Engineer: The target is a TetR/AcrR family transcriptional regulator from Acidimicrobiales: MAGEQALPSTGSASERACEPVQPDTHDSILQRARDLFARQGYRGTSIRQLTSGLGLTPAALYYHFTGKEDVLAGVLAPMERDGETIIARMAQLEPTPEALREVLDRYFDLLARDIVAFRLVADDVDVQQSAVGQRLRAQARDLFAWLTGSAPEVEDRIRAAAAVGTIRLSLEQSGVEPDAHRDAIIGRALQIMTD

The starting design is a nanobody: QVQLVESGGGLVQPGGSLRLSCAASGFTLGNPFVNWYRQVPGQGLEWVTSIDDEGDIYYADSVKGRFTVSRDNPKSTVSLQMNSLKPEDTGVYYCMAYDDDPNDPSHWGQGTQVTVSS

This is the structural model for those sequences.
């Protein structure tokens, strides 16, 4: 019997399930969900698909999660925590060139941790409509508000969008070692913001 | 509007029995995947049992042999028979239904209190 009591029970009078514990059944479900959500979309992924590819019963998922949206929240939790840290830091910063560099460095780190998870939030309409998706979009609005300042003109908004977009697209193109290109990517984003 | 309503909770002595029901209203059709959870004071939700859309049944180790779940599709109800109740079974019991339609999210009842105490 597995060492993690996260698994559904086995051996009832009518039914029995004894599932092996992989390193962490909770984390295995999240990893598979991340991959399936990215490949076929949030709406296109069923609970049965999440569990069958891991050799788990649906009950094993429900032991850990209360449903698909709870699984999604788990997939996106590291990104949400990173965003909370950025928001908290921005509240402590004066709007100087050094502060702008620091905020863009932290944003770079958020994307570099998991660009696949970021794409889920950016591109999947059903993820965007979820509770966790709405919280992440609120974080993005706070970041943009900080980058553009109060009462921004259209050009300020265009500049911020271009700078943020440059970081995202460059990371998608850099591939294997994003940190090797950090200074080049952030340098270009800073040029956009200061033009 | 889909609603689930739990009933059948109450106060019972250790070793006693209770039968909970989960009734659907506003639901139409299908055999939804139904779960029972319980909320023990000071803890998060604990999964208790499931009956899936194919009729397969699963139990948590802590209730196996004592609890029996069944479904009455004509009445759109799921019942949880709880025998040999222990003080540690005390909590608020929730039913939750999920069908495998991505557009039809999970539905939760309001909960029913079960208290096992001498």

How does it sit?

Analyst: All structures and binding effects here are computed, not measured. With each chain numbered sequentially, binder Phe33, Asn35, Trp47 and Met96 surround target Tyr62, while binder Tyr37 hydrogen-bonds to the backbone of target Tyr62 and Phe65. Binder Asp53 and Asp100 form salt bridges with target Arg48.

Engineer: What does p.Tyr58Ile do in CDR2?

Analyst: It makes a poorer predicted binder, with no reliable pose. Tyrosine rests against target Thr57 and Ala59, which a shorter, branched side chain may cover less well.

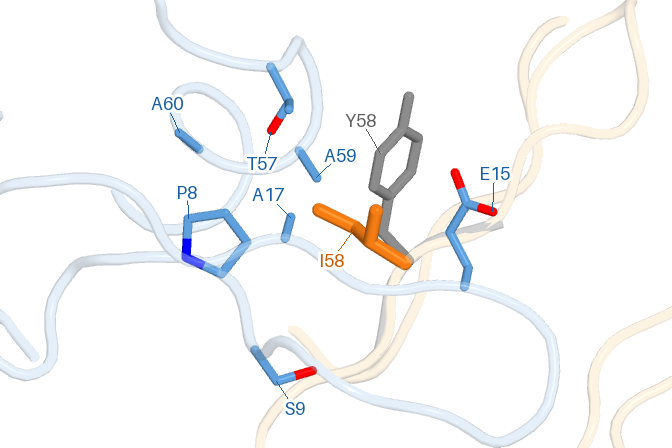
p.Tyr58Ile on the earlier pose near target Thr57 and Ala59, with the old side chain gray, the new orange and target residues blue. Each close-up shows one of several predicted models, with close polar atoms joined by dashes; some don't hold up in repeat predictions, and the text doesn't count them.

Engineer: And p.Asp104Asn in CDR3?

Analyst: Predicted binding is about unchanged. The pose moves, but neither side chain steadily touches the target.

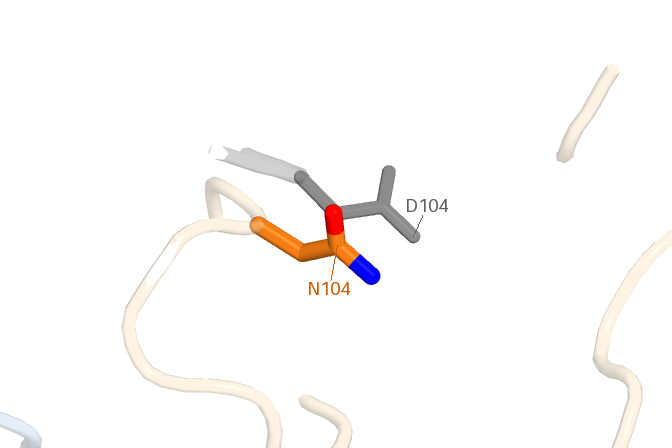
p.Asp104Asn, with no target residue near enough to draw.

Engineer: What about p.Phe33Leu in CDR1, with p.Ser50Gly in CDR2 and p.Pro102Ala in CDR3?

Analyst: The variant is a comparable predicted binder. Leucine keeps target Tyr62 but loses Pro58, and the other two positions give up faint contacts. In the shifted pose, binder Asp100 and Asn103 release target Arg48 and Arg43 respectively, at no evident cost.

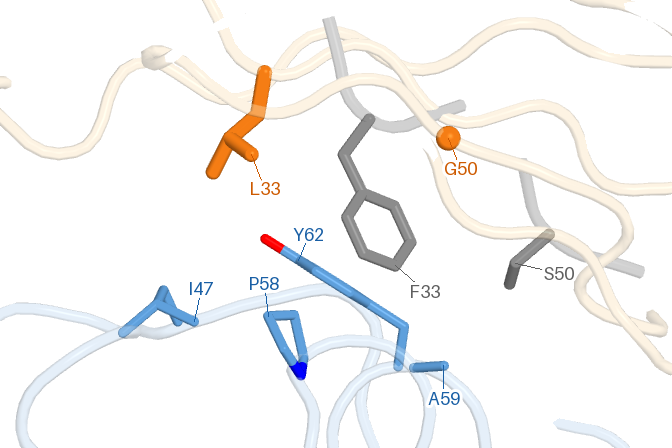
p.Phe33Leu and p.Ser50Gly near target Pro58, Ala59 and Tyr62.

Engineer: And p.Pro102Ile alone?

Analyst: This is a better predicted binder and becomes the best design so far. Proline grazes target Arg43 and Lys68, while isoleucine makes no lasting contact, so removing the rigid ring may help indirectly. As the pose shifts, binder Phe33 gains target Ile47, and binder Asp52 forms a salt bridge to target Arg48. Binder Asp100 trades its own bridge for packing on target Ser46, and binder Asn103 loses its hydrogen bond.

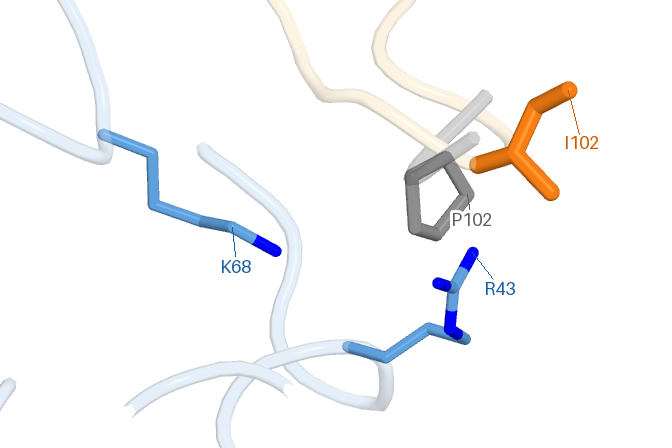
p.Pro102Ile near target Arg43 and Lys68.

Engineer: Next, p.Phe33Leu with p.Asp100Thr?

Analyst: A far poorer predicted binder results, without a dependable pose. Phenylalanine covers target Ile47, Pro58 and Tyr62, and aspartate hydrogen-bonds to the backbone of target Ile47 and Arg48. Either loss could matter.

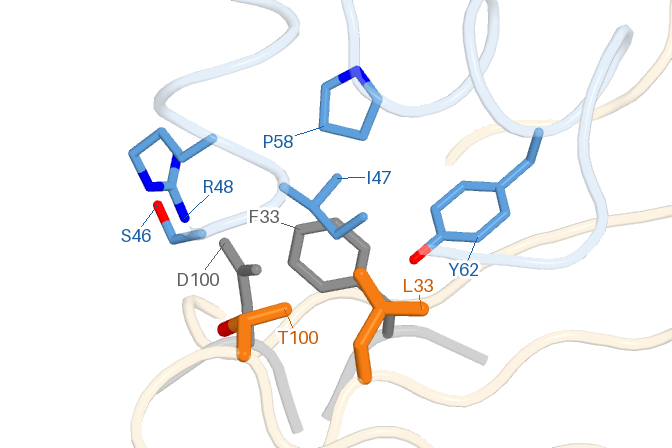
p.Phe33Leu and p.Asp100Thr near target Ile47, Arg48 and Tyr62.

Engineer: How does p.Asp104Asn fare on this background?

Analyst: It is a poorer predicted binder. Neither residue holds the target, but the pose shifts, separating binder Phe33 from target Ile47 and binder Asp52 from target Arg48. The cost appears indirect.

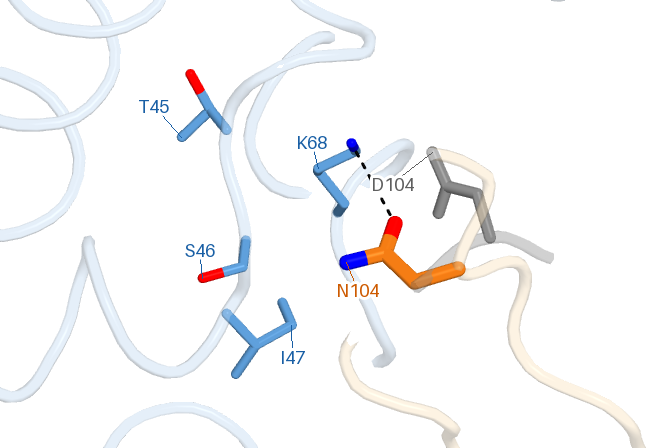
p.Asp104Asn near target Ile47 and Lys68, with the old binder on the new pose.

Engineer: And p.Asn103Leu, also in CDR3?

Analyst: That gives a much poorer predicted binder, whose placement is uncertain. Asparagine only brushes target Tyr42, Arg43 and Lys68. A bulky hydrophobic group may suit those polar surroundings, or the loop's shape, badly.

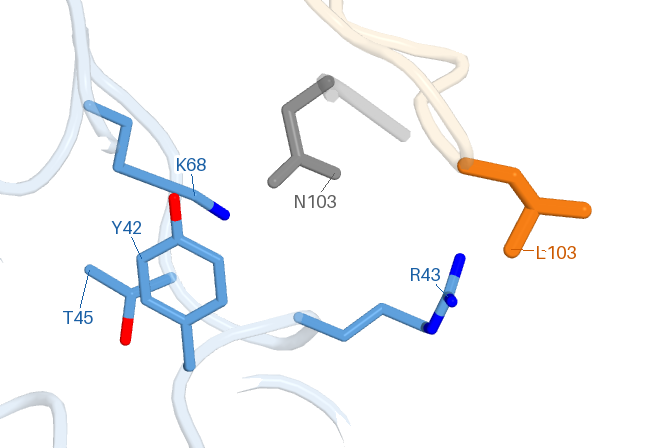
p.Asn103Leu on the earlier pose near target Tyr42, Arg43 and Lys68.

Engineer: What of p.Glu54Gln in CDR2, with p.Tyr98Phe and p.Asp104His in CDR3?

Analyst: Together they make a far poorer predicted binder, with no trustworthy pose. Glutamine removes the charge that pairs with target Arg48, phenylalanine strips the hydroxyl from a ring lying on target Ile47, and histidine replaces a residue without steady contacts. Their effects cannot be separated.

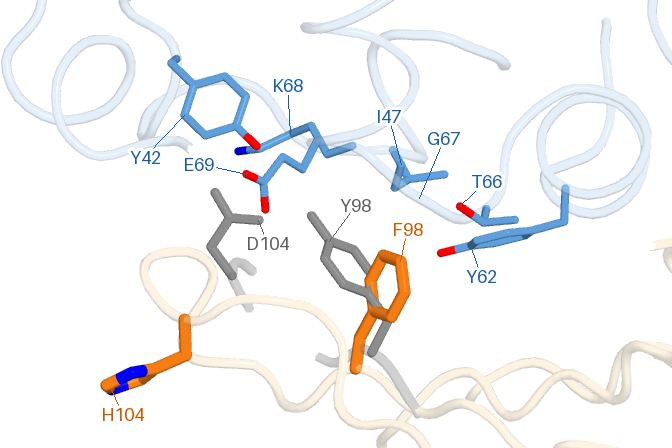
p.Tyr98Phe and p.Asp104His on the earlier pose near target Ile47, Tyr62 and Lys68.

Engineer: And p.Phe33Ala with p.Asp104Ala?

Analyst: This too is a poorer predicted binder, and its pose is unresolved. Alanine is probably too small to span target Ile47, Pro58 and Tyr62, though the mutation at binder position 104 may contribute.

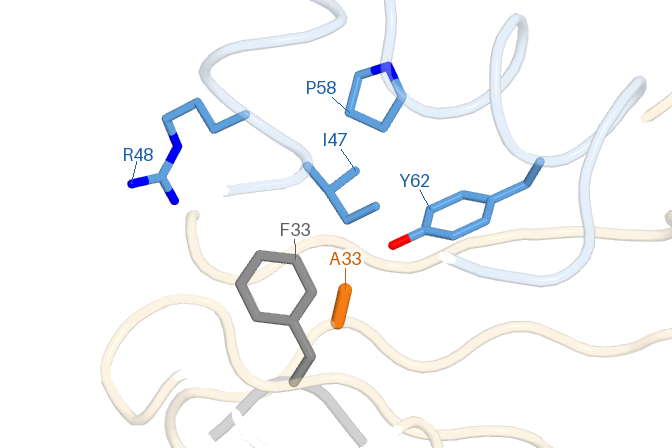
p.Phe33Ala near target Ile47, Pro58 and Tyr62.

Engineer: What happens with p.Tyr98Asp and p.Asn103Gly?

Analyst: The pair yields a far better predicted binder, now the best design so far. Where tyrosine leans on target Ile47, aspartate in the shifted pose packs against target Tyr62 and hydrogen-bonds to it. Glycine just grazes target Arg43 and may let the loop bend more freely. A carboxylate suits a tyrosine hydroxyl, but neither mutation earns the credit alone.

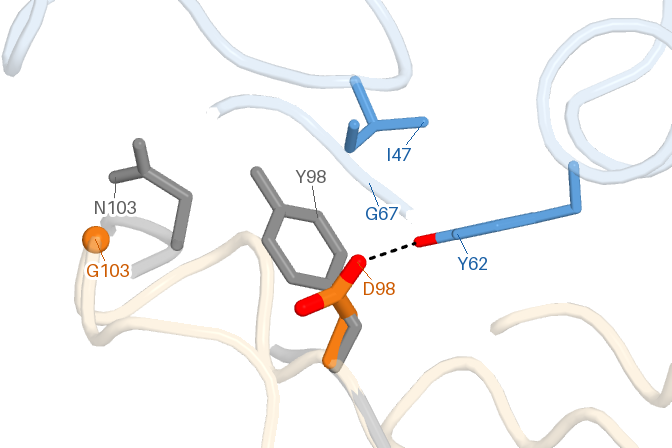
p.Tyr98Asp and p.Asn103Gly near target Ile47 and Tyr62, with the old binder on the new pose.

Engineer: Then p.Ile102Ser, p.Asp104Asn and p.Pro105Glu, all in CDR3?

Analyst: The result is a better predicted binder, and all three carry forward. The pose moves, and binder Asn104 packs on target Ile47 and Lys68, where aspartate has no stable contact. Serine drops a faint touch on target Arg43, and position 105 stays free of the target. Since p.Asp104Asn alone does not help in earlier trials, its value probably depends on the surrounding loop.

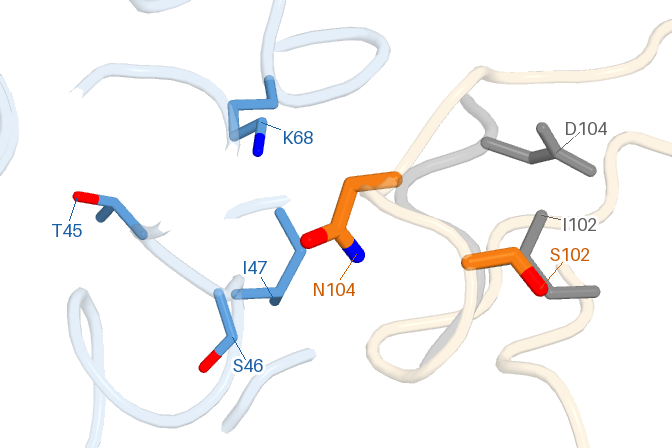
p.Asp104Asn and p.Ile102Ser near target Ile47 and Lys68.

Engineer: How about p.Ile57Leu in CDR2, with p.Asp98Phe and p.Asp100Leu?

Analyst: It is a much poorer predicted binder, lacking a credible pose. Binder Ile57 has no steady contact to lose, but the hydrophobic replacements cannot make the aspartates' side-chain hydrogen bonds to target Tyr62 and the Ile47–Arg48 backbone. This trial cannot say which matters.

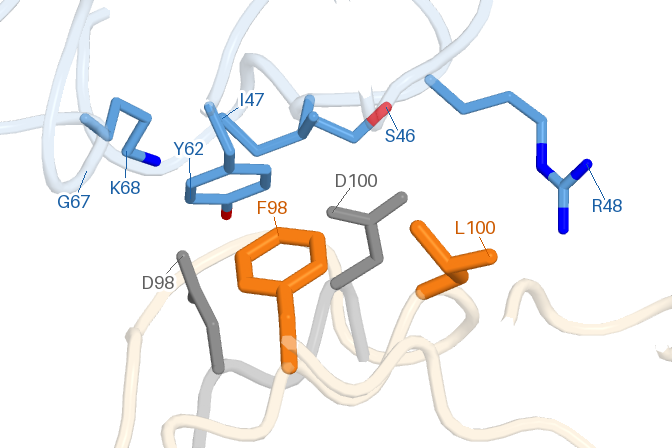
p.Asp100Leu and p.Asp98Phe near target Ile47, Arg48 and Tyr62.

Engineer: And p.Glu54Trp?

Analyst: As a predicted binder it is about level. Tryptophan still packs on target Arg48 but forfeits the salt bridge, perhaps affordable with binder Asp52 and Asp53 there. Binder Asp101 gains a hydrogen bond to the target Ile47 backbone, while binder Trp47 leaves target Ala59.

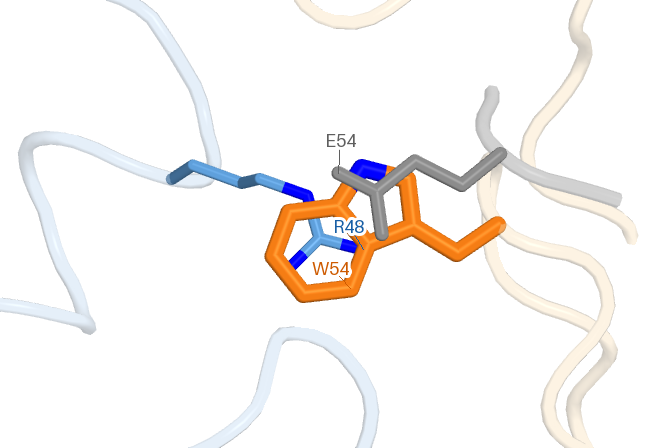
p.Glu54Trp beside target Arg48.

Engineer: What about p.Phe33His?

Analyst: It is an equally good predicted binder, more or less. Histidine covers target Ile47, Pro58 and Tyr62 just as phenylalanine does, suggesting that another flat ring can serve.

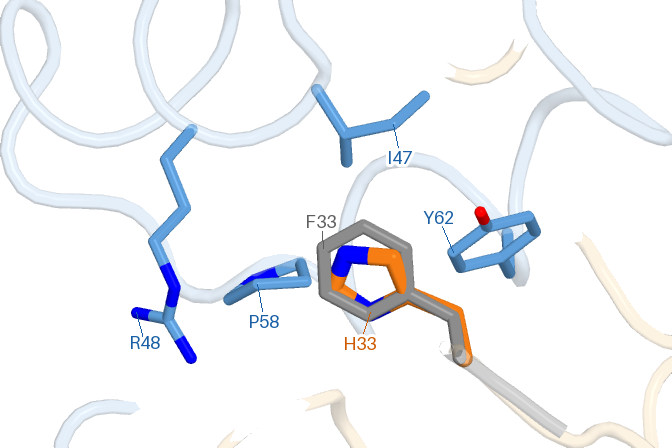
p.Phe33His near target Ile47, Pro58 and Tyr62.

Engineer: And p.Asp100Leu by itself?

Analyst: Predicted binding barely changes. In a shifted pose, leucine bonds to target Ile47 and Arg48 backbone to backbone, and packs on both plus Pro58 and Tyr62. Binder Asp101 replaces Asp52 in bridging to target Arg48. This tolerance points to p.Asp98Phe as the likelier problem in the earlier triple, though it is not isolated.

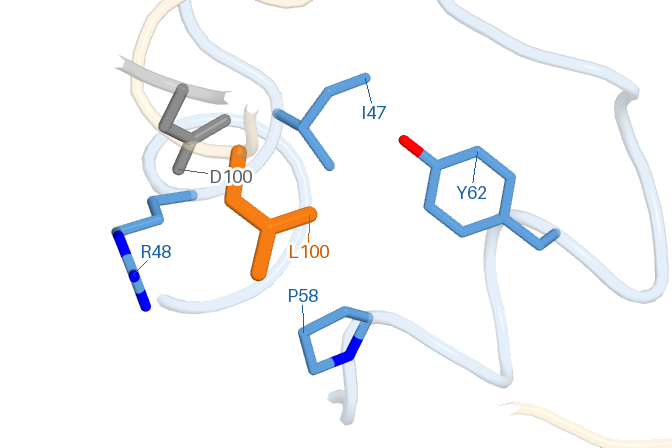
p.Asp100Leu near target Ile47, Arg48, Pro58 and Tyr62, with the old binder on the new pose.

Engineer: What do p.Phe33Gly and p.Asn35Asp in CDR1 do with p.Ser102Asn?

Analyst: They produce a far poorer predicted binder that cannot be placed reliably. Glycine removes a ring, and aspartate adds charge where asparagine packs on target Tyr62. Binder Ser102 has no steady contact, so I suspect the CDR1 pair.

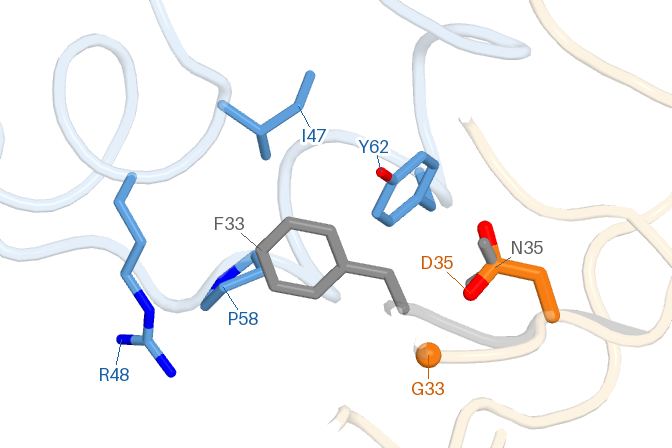
p.Phe33Gly and p.Asn35Asp on the earlier pose near target Pro58 and Tyr62.

Engineer: And p.Ser50Arg, p.Asp56Tyr and p.Tyr58Ser in CDR2?

Analyst: That variant is a poorer predicted binder. Arginine packs on target Tyr62 instead of Ala59, and position 56 stays out of contact. Ser58 only skims target Ala59, whereas tyrosine also covers Gln5 and Thr57. The pose shifts and binder Phe33 loses all three partners, possibly through crowding by arginine.

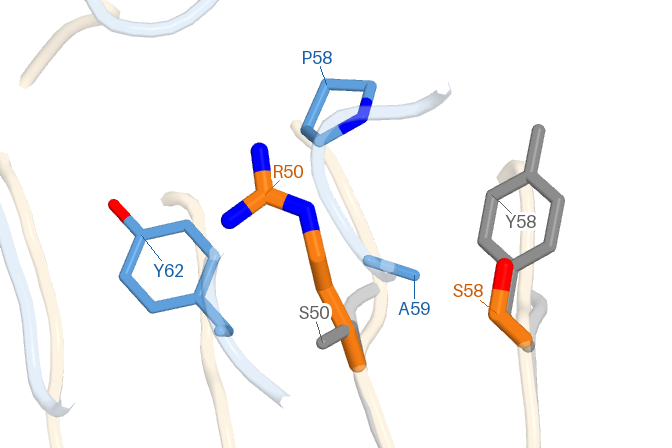
p.Tyr58Ser and p.Ser50Arg near target Pro58, Ala59 and Tyr62, with the old binder on the new pose.

Engineer: Which design is best overall?

Analyst: The one carrying p.Tyr98Asp, p.Pro102Ser, p.Asn103Gly, p.Asp104Asn and p.Pro105Glu. It is a far better predicted binder than the start, with a confidently modelled interface: QVQLVESGGGLVQPGGSLRLSCAASGFTLGNPFVNWYRQVPGQGLEWVTSIDDEGDIYYADSVKGRFTVSRDNPKSTVSLQMNSLKPEDTGVYYCMADDDDSGNESHWGQGTQVTVSS

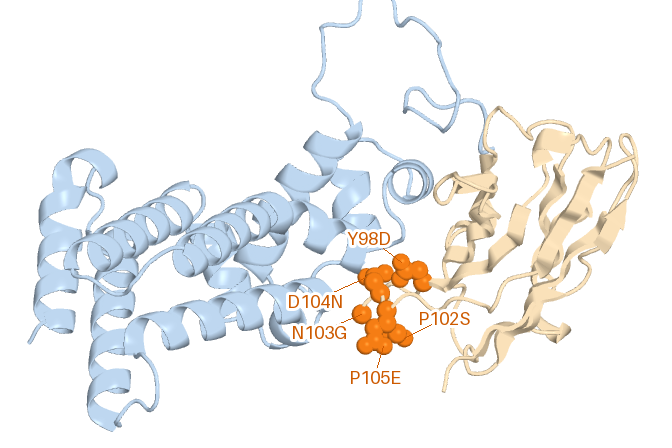
The final complex, with the target pale blue, the binder pale orange and changed side chains as orange spheres.

Engineer: What does this target want from a binder?

Analyst: The predictions favor enclosing target Tyr62 with binder Asn35, Tyr37, Trp47 and Met96, plus a hydrogen-bonding aspartate at 98. They favor a ring at binder position 33 over target Ile47 and Pro58, and tyrosine at 58 over target Thr57 and Ala59. Acidic binder residues at 52 to 54 suit target Arg48, though the charge at 54 is dispensable. In CDR3, position 100 can meet the target backbone as aspartate or leucine, while Gly103 and Asn104 together fit beside target Lys68.

Avoid leucine at binder position 103 and smaller side chains at 58. On evidence from combined mutations only, also avoid phenylalanine at 98 and alanine or glycine at 33.